Student: A phenylalanine sits in a helix near the target's N-terminus, with the nanobody's loops gathered around it. The target is a PemK/MazF family toxin from a type II toxin-antitoxin system of Cyanophyceae.

Target sequence: MSEMIKFLSYGDIVLVALPSNQPQGHEQEGKKPAIIVGIPKGVTRYPLILLAPLTSKIGKWALENPLMYPKLSPRVDALPQESVVLLDQIRAVDVKRVISYLGSLTSNEYELIQNGLSKIFNINGA

Starting nanobody: QVQLVESGGGLVQAGGSLRLSCAASGFTSIILAERWYRQAPGKEREWVAAILRINGNTYYADSVKGRFTISRDNAKNTVYLQMNSLKPEDTAVYYCNVLVRLSTFGRANYWGQGTQVTVSA

In silico complex, binder last:
């Protein structure tokens, strides 16, 4: 279990099995592509990672709020369709939920996510 | 010093089986996946199979699903491709590939020199 974390890094694109929720809300669930946005460091209690889901269903809500919903252009094998990252859906999951490694963001692509994360968590006055 | 050496190729009749091996040495970076590719004469190199280091999950191209099996022996640093029910369309040079992480956003591919598989009708 904990050995799986050493193969992952923030900026990785993974296929993940998100759990169903009760009661049901607007949280993403099921088999989804996602970006790893955090990996807890040091000795940890459980092998958890932080991720944000992706969606290719892009509406006005994403275009009007690009900081919360960074857009990623299609790229090779990893992202066959234009997608937005759902930074309002960041969640912790056990590494067991990682089904597949799809690829990794470039540093330039990850900067878009860093900007949104800084805003959400009110870090560095961003 | 990184080396990938494929073996086990050869000539086989349609419907037969072969097992390819890829012996790896000299890797110091974290390996993300081991993969097999193939290239038929006059065609582009195509992906065949992969095994992930994170969870051991395996993936296959549609053209080989159900016939080929990728596996790994960690003690021998060797990856295998078991090829069953071979068809003439499987004739190609088969290449071992290792994907490694160089840095947070950096990746590298290492390739073997290939082993010929020929499937006669």
């Amino acid at each position: 279990m904990s050995e799986m974390i050493k193969f992952l890094s923030y900026g990785d694109i993974v296929l993940v099995a998100l759990p169903s929720n009760q009661p049901q809300g607007h949280e993403q669930e099921g088999k989804k592509p996602a970006i790893i946005v955090g990996i807890p460091k040091g000795v940890t209690r459980y092998p958890l990672i932080l991720l944000a889901p992706l969606t290719s269903k892009i509406g006005k809500w994403a275009l009007e709020n690009p900081l919360m919903y960074p857009k990623l252009s299609p790229r090779v094998d990893a992202l066959p369709q234009e997608s937005v990252v759902l930074l309002d859906q960041i969640r912790a999951v056990d590494v067991k939920r990682v089904i597949s490694y799809l690829g990794s963001l470039t540093s330039n692509e990850y900067e878009l996510i860093q900007n949104g994360l800084s805003k959400i968590f009110n870090i560095n006055g961003a | 010093q990184v080396q990938l050496v494929e073996s086990g190729g050869g000539l086989v009749q349609a419907g037969g089986s072969l097992r390819l091996s890829c012996a790896a040495s000299g890797f110091t970076s974290i390996i993300l996946a081991e993969r097999w590719y193939r290239q038929a004469p006059g065609k582009e190199r195509e992906w065949v199979a992969a095994i992930l280091r994170i969870n051991g999950n395996t993936y296959y191209a549609d053209s080989v699903k159900g016939r080929f099996t990728i596996s790994r022996d960690n003690a021998k640093n060797t990856v295998y491709l078991q090829m069953n029910s071979l068809k003439p369309e499987d004739t190609a040079v088969y290449y071992c590939n290792v994907l490694v992480r160089l840095s947070t956003f950096g990746r590298a591919n290492y390739w073997g020199q290939g082993t010929q598989v020929t499937v006669s009708a």

How should I read the comparisons?

Tutor: All structures and effects here come from a prediction model, and real binding may differ. Each design is compared with the incumbent, the best so far. Both chains are numbered sequentially, without an antibody scheme. That phenylalanine is the target's F7.

Student: Take I54→M with R107→Y. Binder I54, in CDR2, rests against target M4, F7, L8 and V98. Binder R107, in CDR3, salt-bridges target D12 and hydrogen-bonds to target Y101 and S104.

Tutor: Predicted binding is much weaker, with no reliable placement of the nanobody. Tyrosine cannot keep the salt bridge, but either mutation could be responsible.

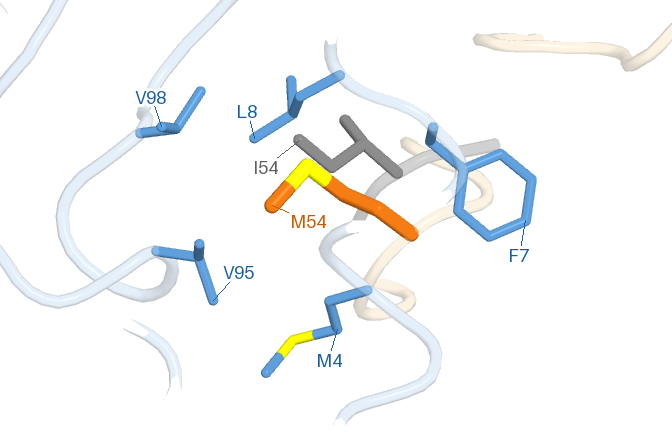
I54→M beside target M4, F7, L8, V95 and V98, with the old side chain gray, the new one orange and target residues blue. These views use one predicted model apiece and draw its polar contacts as dashes; the text counts only contacts that most of the models share.

Student: What about R101→Q? This CDR3 arginine pairs with target D12 and hydrogen-bonds to the backbone of target F7.

Tutor: That alone is predicted to impair binding severely, and the pose becomes uncertain. Glutamine is shorter and neutral, so the positive charge probably matters.

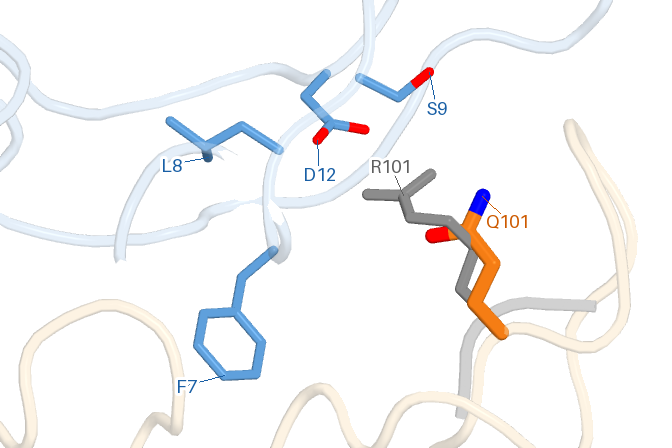
R101→Q, overlaid on the earlier pose, near target F7, L8, S9 and D12.

Student: And L52→F with T104→M? Binder L52 touches target S100, and binder T104 touches target Y10.

Tutor: This design ranks worse and lacks a dependable pose. Both replacements are larger, so crowding at either site is plausible.

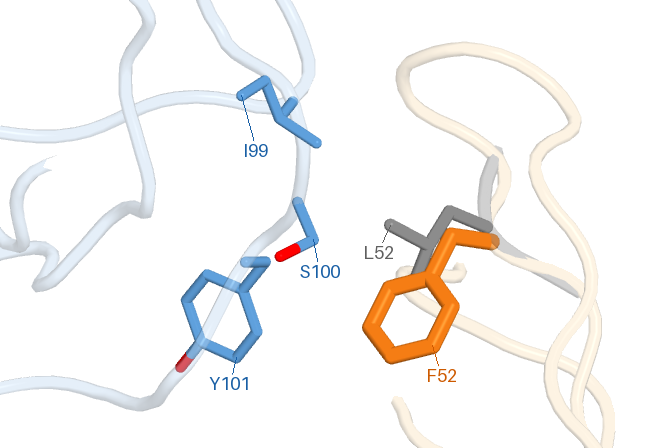
L52→F near target I99, S100 and Y101.

Student: Binder N55, in CDR2, hydrogen-bonds to the target backbone at V98 and I99. What does N55→V do?

Tutor: It is expected to be a much weaker binder, with no clear docking position. Valine's side chain cannot hydrogen-bond, which likely leaves that stretch of backbone without a partner.

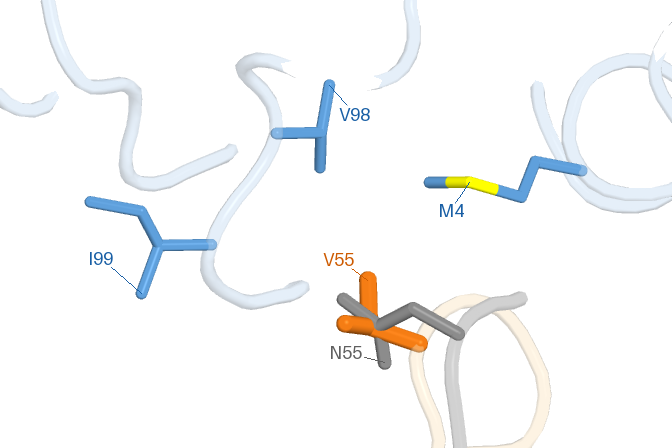
N55→V near target M4, V98 and I99.

Student: Suppose we combine I30→L, I31→P, Y59→R and F105→L. Binder I30 contacts target F7, which I31 only grazes. Binder Y59 bonds to target I99's backbone, and binder F105 lies against target Y10, T106, S107 and Y110.

Tutor: The combination ranks far worse, and the model cannot settle on a complex. Proline may distort CDR1, or leucine may cover less than the ring at 105 did, but nothing separates the causes.

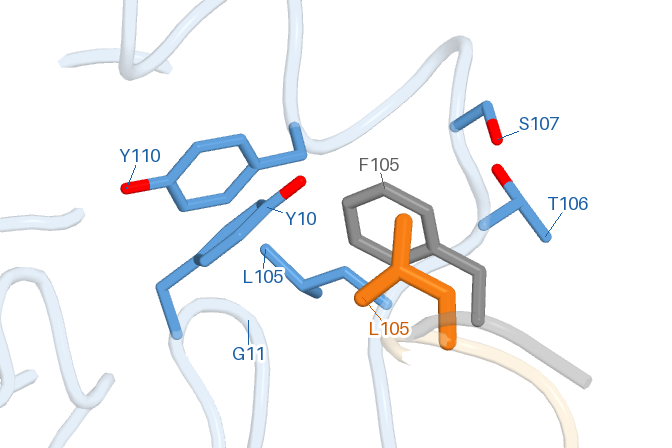
F105→L among target Y10, G11, L105, T106, S107 and Y110.

Student: How about I30→P, A33→S, R53→G and T104→V? Binder I30 and R53 flank target F7, A33 has no lasting contact, and T104 meets target Y10.

Tutor: Predicted binding is far weaker, without a trustworthy pose. Proline and glycine may strip packing from F7 and change the loops' shapes.

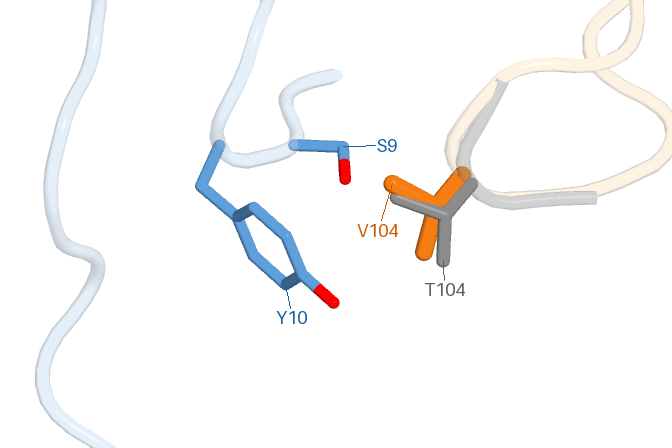
T104→V near target S9 and Y10.

Student: What of I54→L, at the binder position facing target M4, F7, L8 and V98?

Tutor: It is predicted to improve binding and becomes the incumbent. Leucine touches the same residues, so the contacts alone don't explain the gain. Branching farther from the backbone may suit this hydrophobic patch.

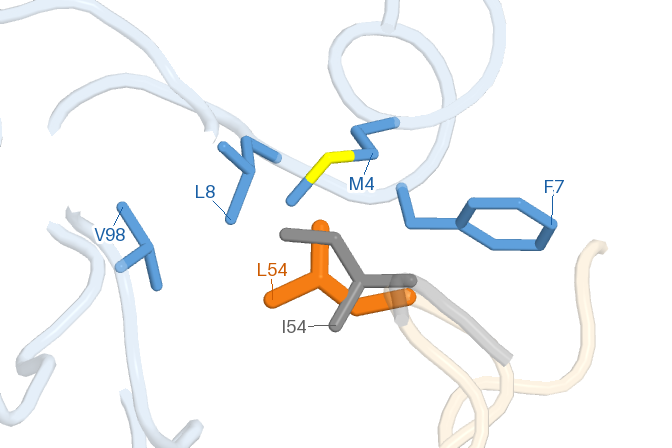
I54→L against target M4, F7, L8 and V98.

Student: Now L52→F, L54→Q, Y59→N and L99→M. Binder L52 touches target S100 and Y101, and L54 occupies that patch. Binder Y59 meets target I99 and S100, while binder L99 meets target Y101.

Tutor: This ranks far worse, with the pose unresolved. A polar glutamine in the hydrophobic patch is one suspect, and the ring at 52 is another.

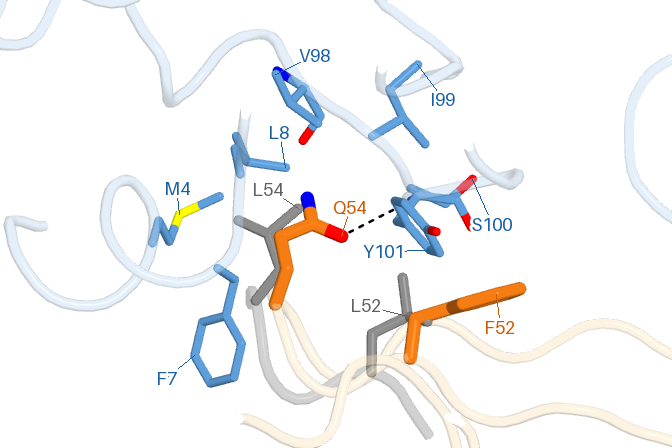
L54→Q and L52→F near target M4, F7, L8, V98, I99, S100 and Y101.

Student: Binder A33, in CDR1, makes no steady contact. What happens with A33→E?

Tutor: Predicted binding is about the same, so the incumbent stays. The glutamate only brushes target Y101, apparently too lightly to matter.

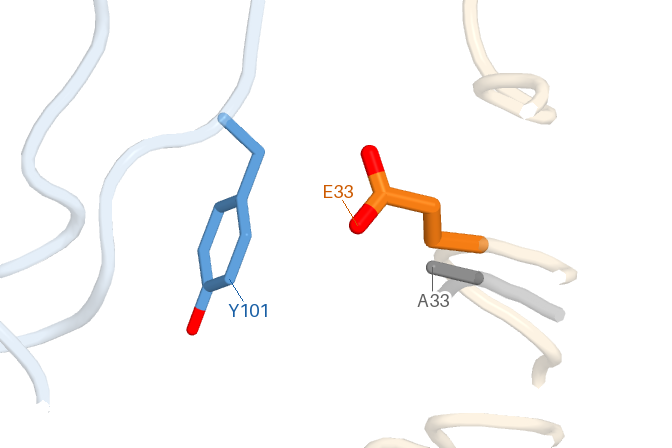
A33→E near target Y101.

Student: And I30→P with R53→S, where both original binder residues lean on target F7?

Tutor: The pair is expected to make a much weaker binder, and no convincing pose emerges. Both side chains shrink, so lost packing around F7 is plausible, as is strain from proline.

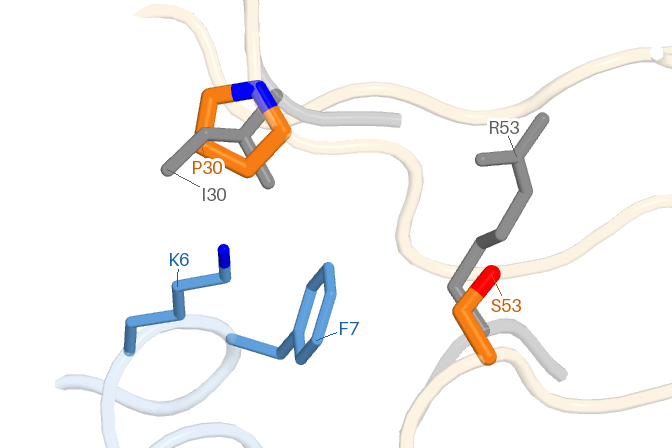
I30→P and R53→S near target K6 and F7.

Student: Consider R101→P and F105→H. The binder's arginine holds target D12 and the F7 backbone, and its phenylalanine spans target Y10, T106, S107 and Y110.

Tutor: They are predicted to impair binding greatly, leaving the placement in doubt. The charge at 101 goes again, which might suffice, so histidine's own effect is unknown.

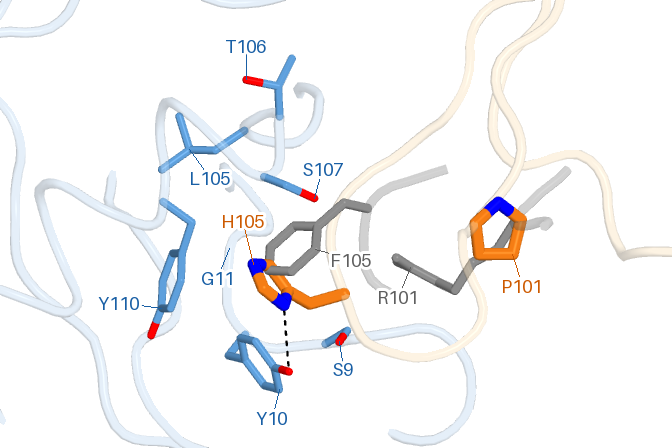
F105→H and R101→P near target S9, Y10, G11, L105, T106, S107 and Y110.

Student: What about E34→M, R53→L, T104→V and N109→D? Binder E34 and N109 lack steady contacts, R53 touches target F7, and T104 touches target Y10.

Tutor: The design ranks about level with the incumbent, which stays. Leucine keeps the F7 contact, valine keeps Y10, and the others remain out of contact. Position 53 seems to supply packing more than charge.

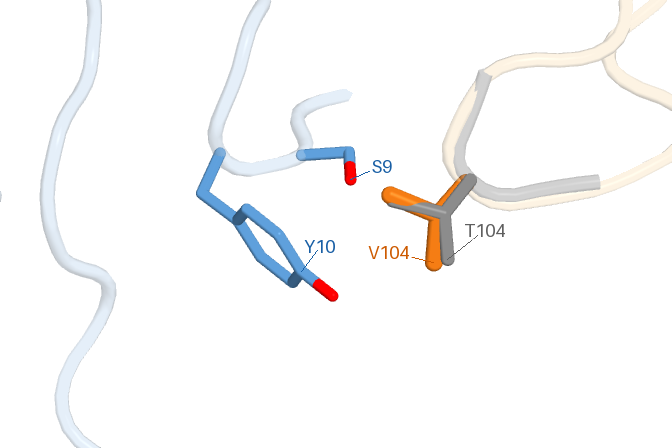
T104→V beside target S9 and Y10.

Student: Take L52→Y, N55→L, R101→N and R107→Y. Binder L52 touches target S100 and Y101, and N55 bonds to the target backbone. Both binder arginines pair with target D12.

Tutor: Predicted binding is much weaker, and the complex is poorly defined. Losing both salt bridges and the asparagine's hydrogen bonds offers several likely causes.

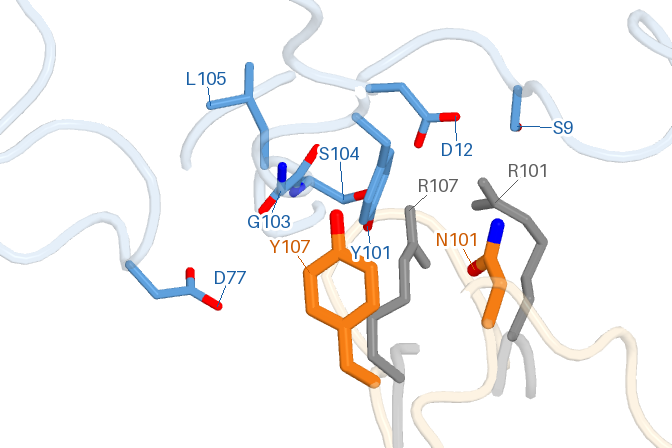
R107→Y and R101→N, overlaid on the earlier pose, near target S9, D12, D77, Y101, G103, S104 and L105.

Student: Binder Y59 bonds to target I99's backbone and rests on target S100. How does Y59→I fare?

Tutor: Predicted binding hardly changes, and the incumbent remains. Isoleucine loses the hydrogen bond and only skims S100, which suggests that bond is dispensable.

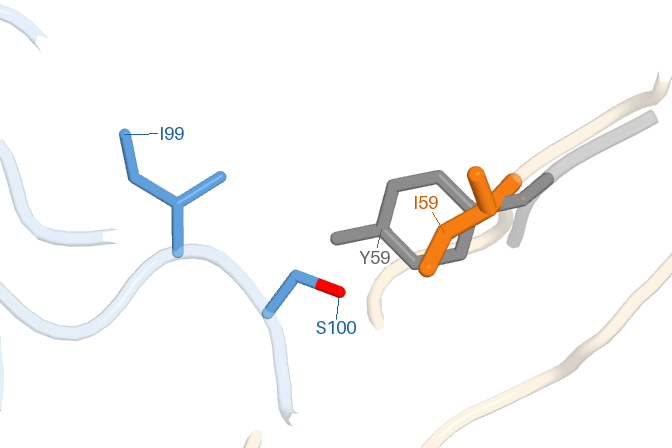
Y59→I near target I99 and S100.

Student: And L52→Q with T104→A? Binder L52 lies against target S100 and Y101, and T104 against target Y10.

Tutor: This is expected to be a stronger binder, so both mutations carry forward. Glutamine touches target Y101 and hydrogen-bonds to its backbone. Alanine still reaches Y10, while binder Y59 leaves S100. The new bond may help, though neither mutation is isolated.

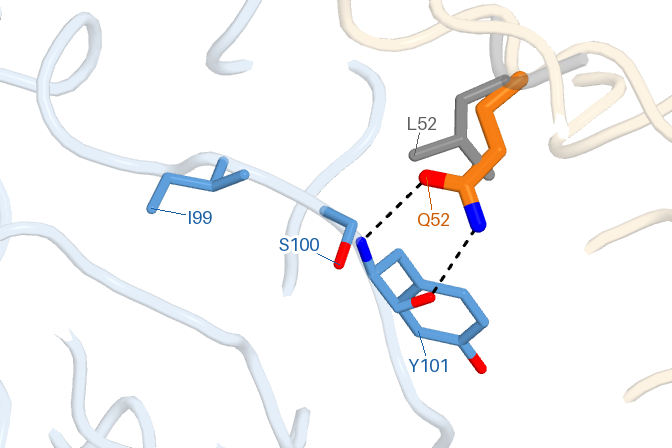
L52→Q near target I99, S100 and Y101.

Student: What of L54→F and F105→W? Binder L54 contacts target M4, F7, L8 and V98, and binder F105 contacts target Y10, T106, S107 and Y110.

Tutor: The pair ranks far worse. On the target, phenylalanine trades L8 for S100 and Y101, and tryptophan trades T106 for G11. Binder A104 also loses Y10. The larger rings may fit poorly at either site or both.

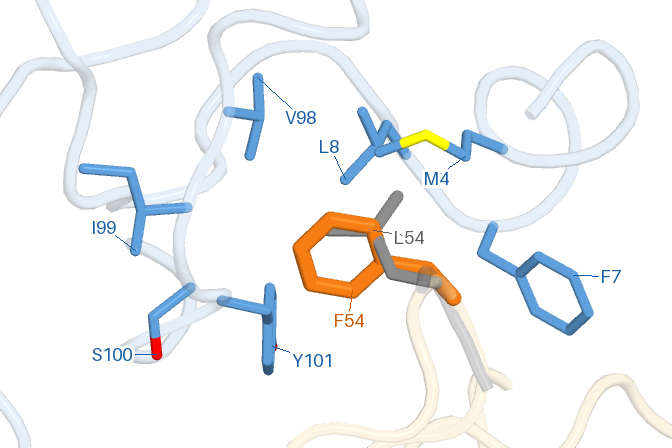
L54→F among target M4, F7, L8, V98, I99, S100 and Y101.

Student: Suppose we pair I30→L with A33→E. Binder I30 touches target F7, and A33 has no regular partner.

Tutor: Predicted binding is stronger, making this the incumbent. Leucine keeps F7, glutamate finds no steady contact, and binder Q52 and Y59 gain packing against target S100. A33→E alone was neutral, which hints at leucine, but that was in a different background.

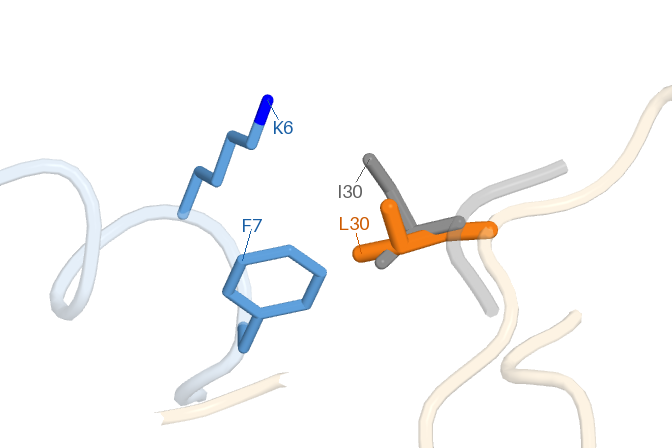
I30→L near target K6 and F7.

Student: How about Q52→L, Y59→I, L99→Y and R101→K? Binder Q52 touches target S100 and bonds to target Y101's backbone, and Y59 meets target I99 and S100. Binder L99 grazes target Y101, and binder R101 pairs with target D12.

Tutor: Together they are predicted to improve binding, and all are kept. Binder L52 contacts target V98, I99 and Y101, binder I59 meets target I99, and binder Y99 rests on target Y101. Lysine stays positive but hydrogen-bonds to target S9 instead of pairing with D12.

Elsewhere, binder L30 gains target K6, and binder E33 bonds to target S100. Binder N55 and N57 lose their bonds to target I99, and A104 leaves target Y10. The interface seems to shift, perhaps toward better hydrophobic packing, and no single mutation earns the credit.

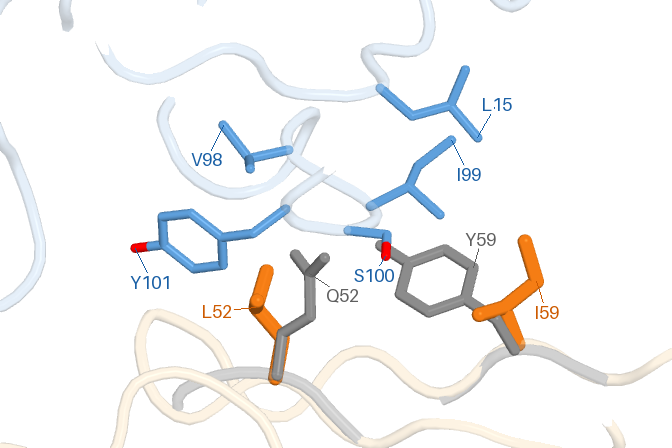
Q52→L and Y59→I near target L15, V98, I99, S100 and Y101, with the earlier binder overlaid on the new pose.

Student: Which design is best overall?

Tutor: That last one, which ranks far better than the start and has a confidently predicted interface. It carries I30→L, A33→E, I54→L, Y59→I, L99→Y, R101→K and T104→A, with 52 back to leucine.

Final nanobody: QVQLVESGGGLVQAGGSLRLSCAASGFTSLILEERWYRQAPGKEREWVAAILRLNGNTIYADSVKGRFTISRDNAKNTVYLQMNSLKPEDTAVYYCNVYVKLSAFGRANYWGQGTQVTVSA

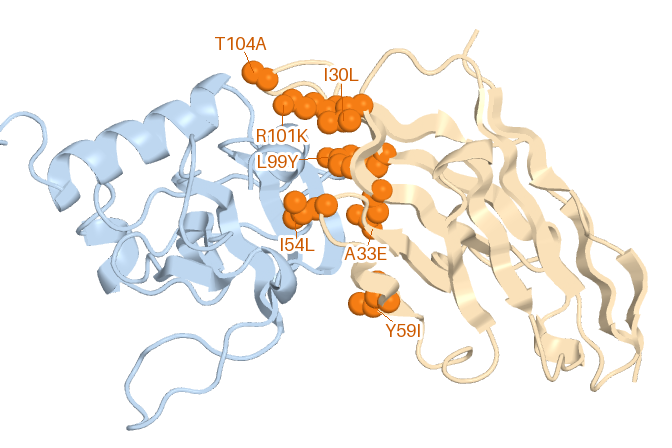
The final complex, with the target pale blue, the binder pale orange and side chains that differ from the start as orange spheres.

Student: So what does this target want?

Tutor: The predictions favor packing around target F7 from binder positions 30, 32 and 53, with leucine at 54 in the adjoining hydrophobic patch. They favor asparagine at binder 55 to hydrogen-bond with the backbone around target V98, and leucine or glutamine at 52 beside target Y101. In CDR3, the best design keeps positive side chains at 101 and 107 near target S9 and D12, and phenylalanine at 105 against target Y110. Binder positions 59 and 104 are more forgiving.

The clearest things to avoid are losing the charge at binder 101 and the amide at 55. Prolines in CDR1, tiny residues at 53, rings at 52 or 54, and replacements at 105 or 107 also look unfavorable, though they appear only alongside other mutations.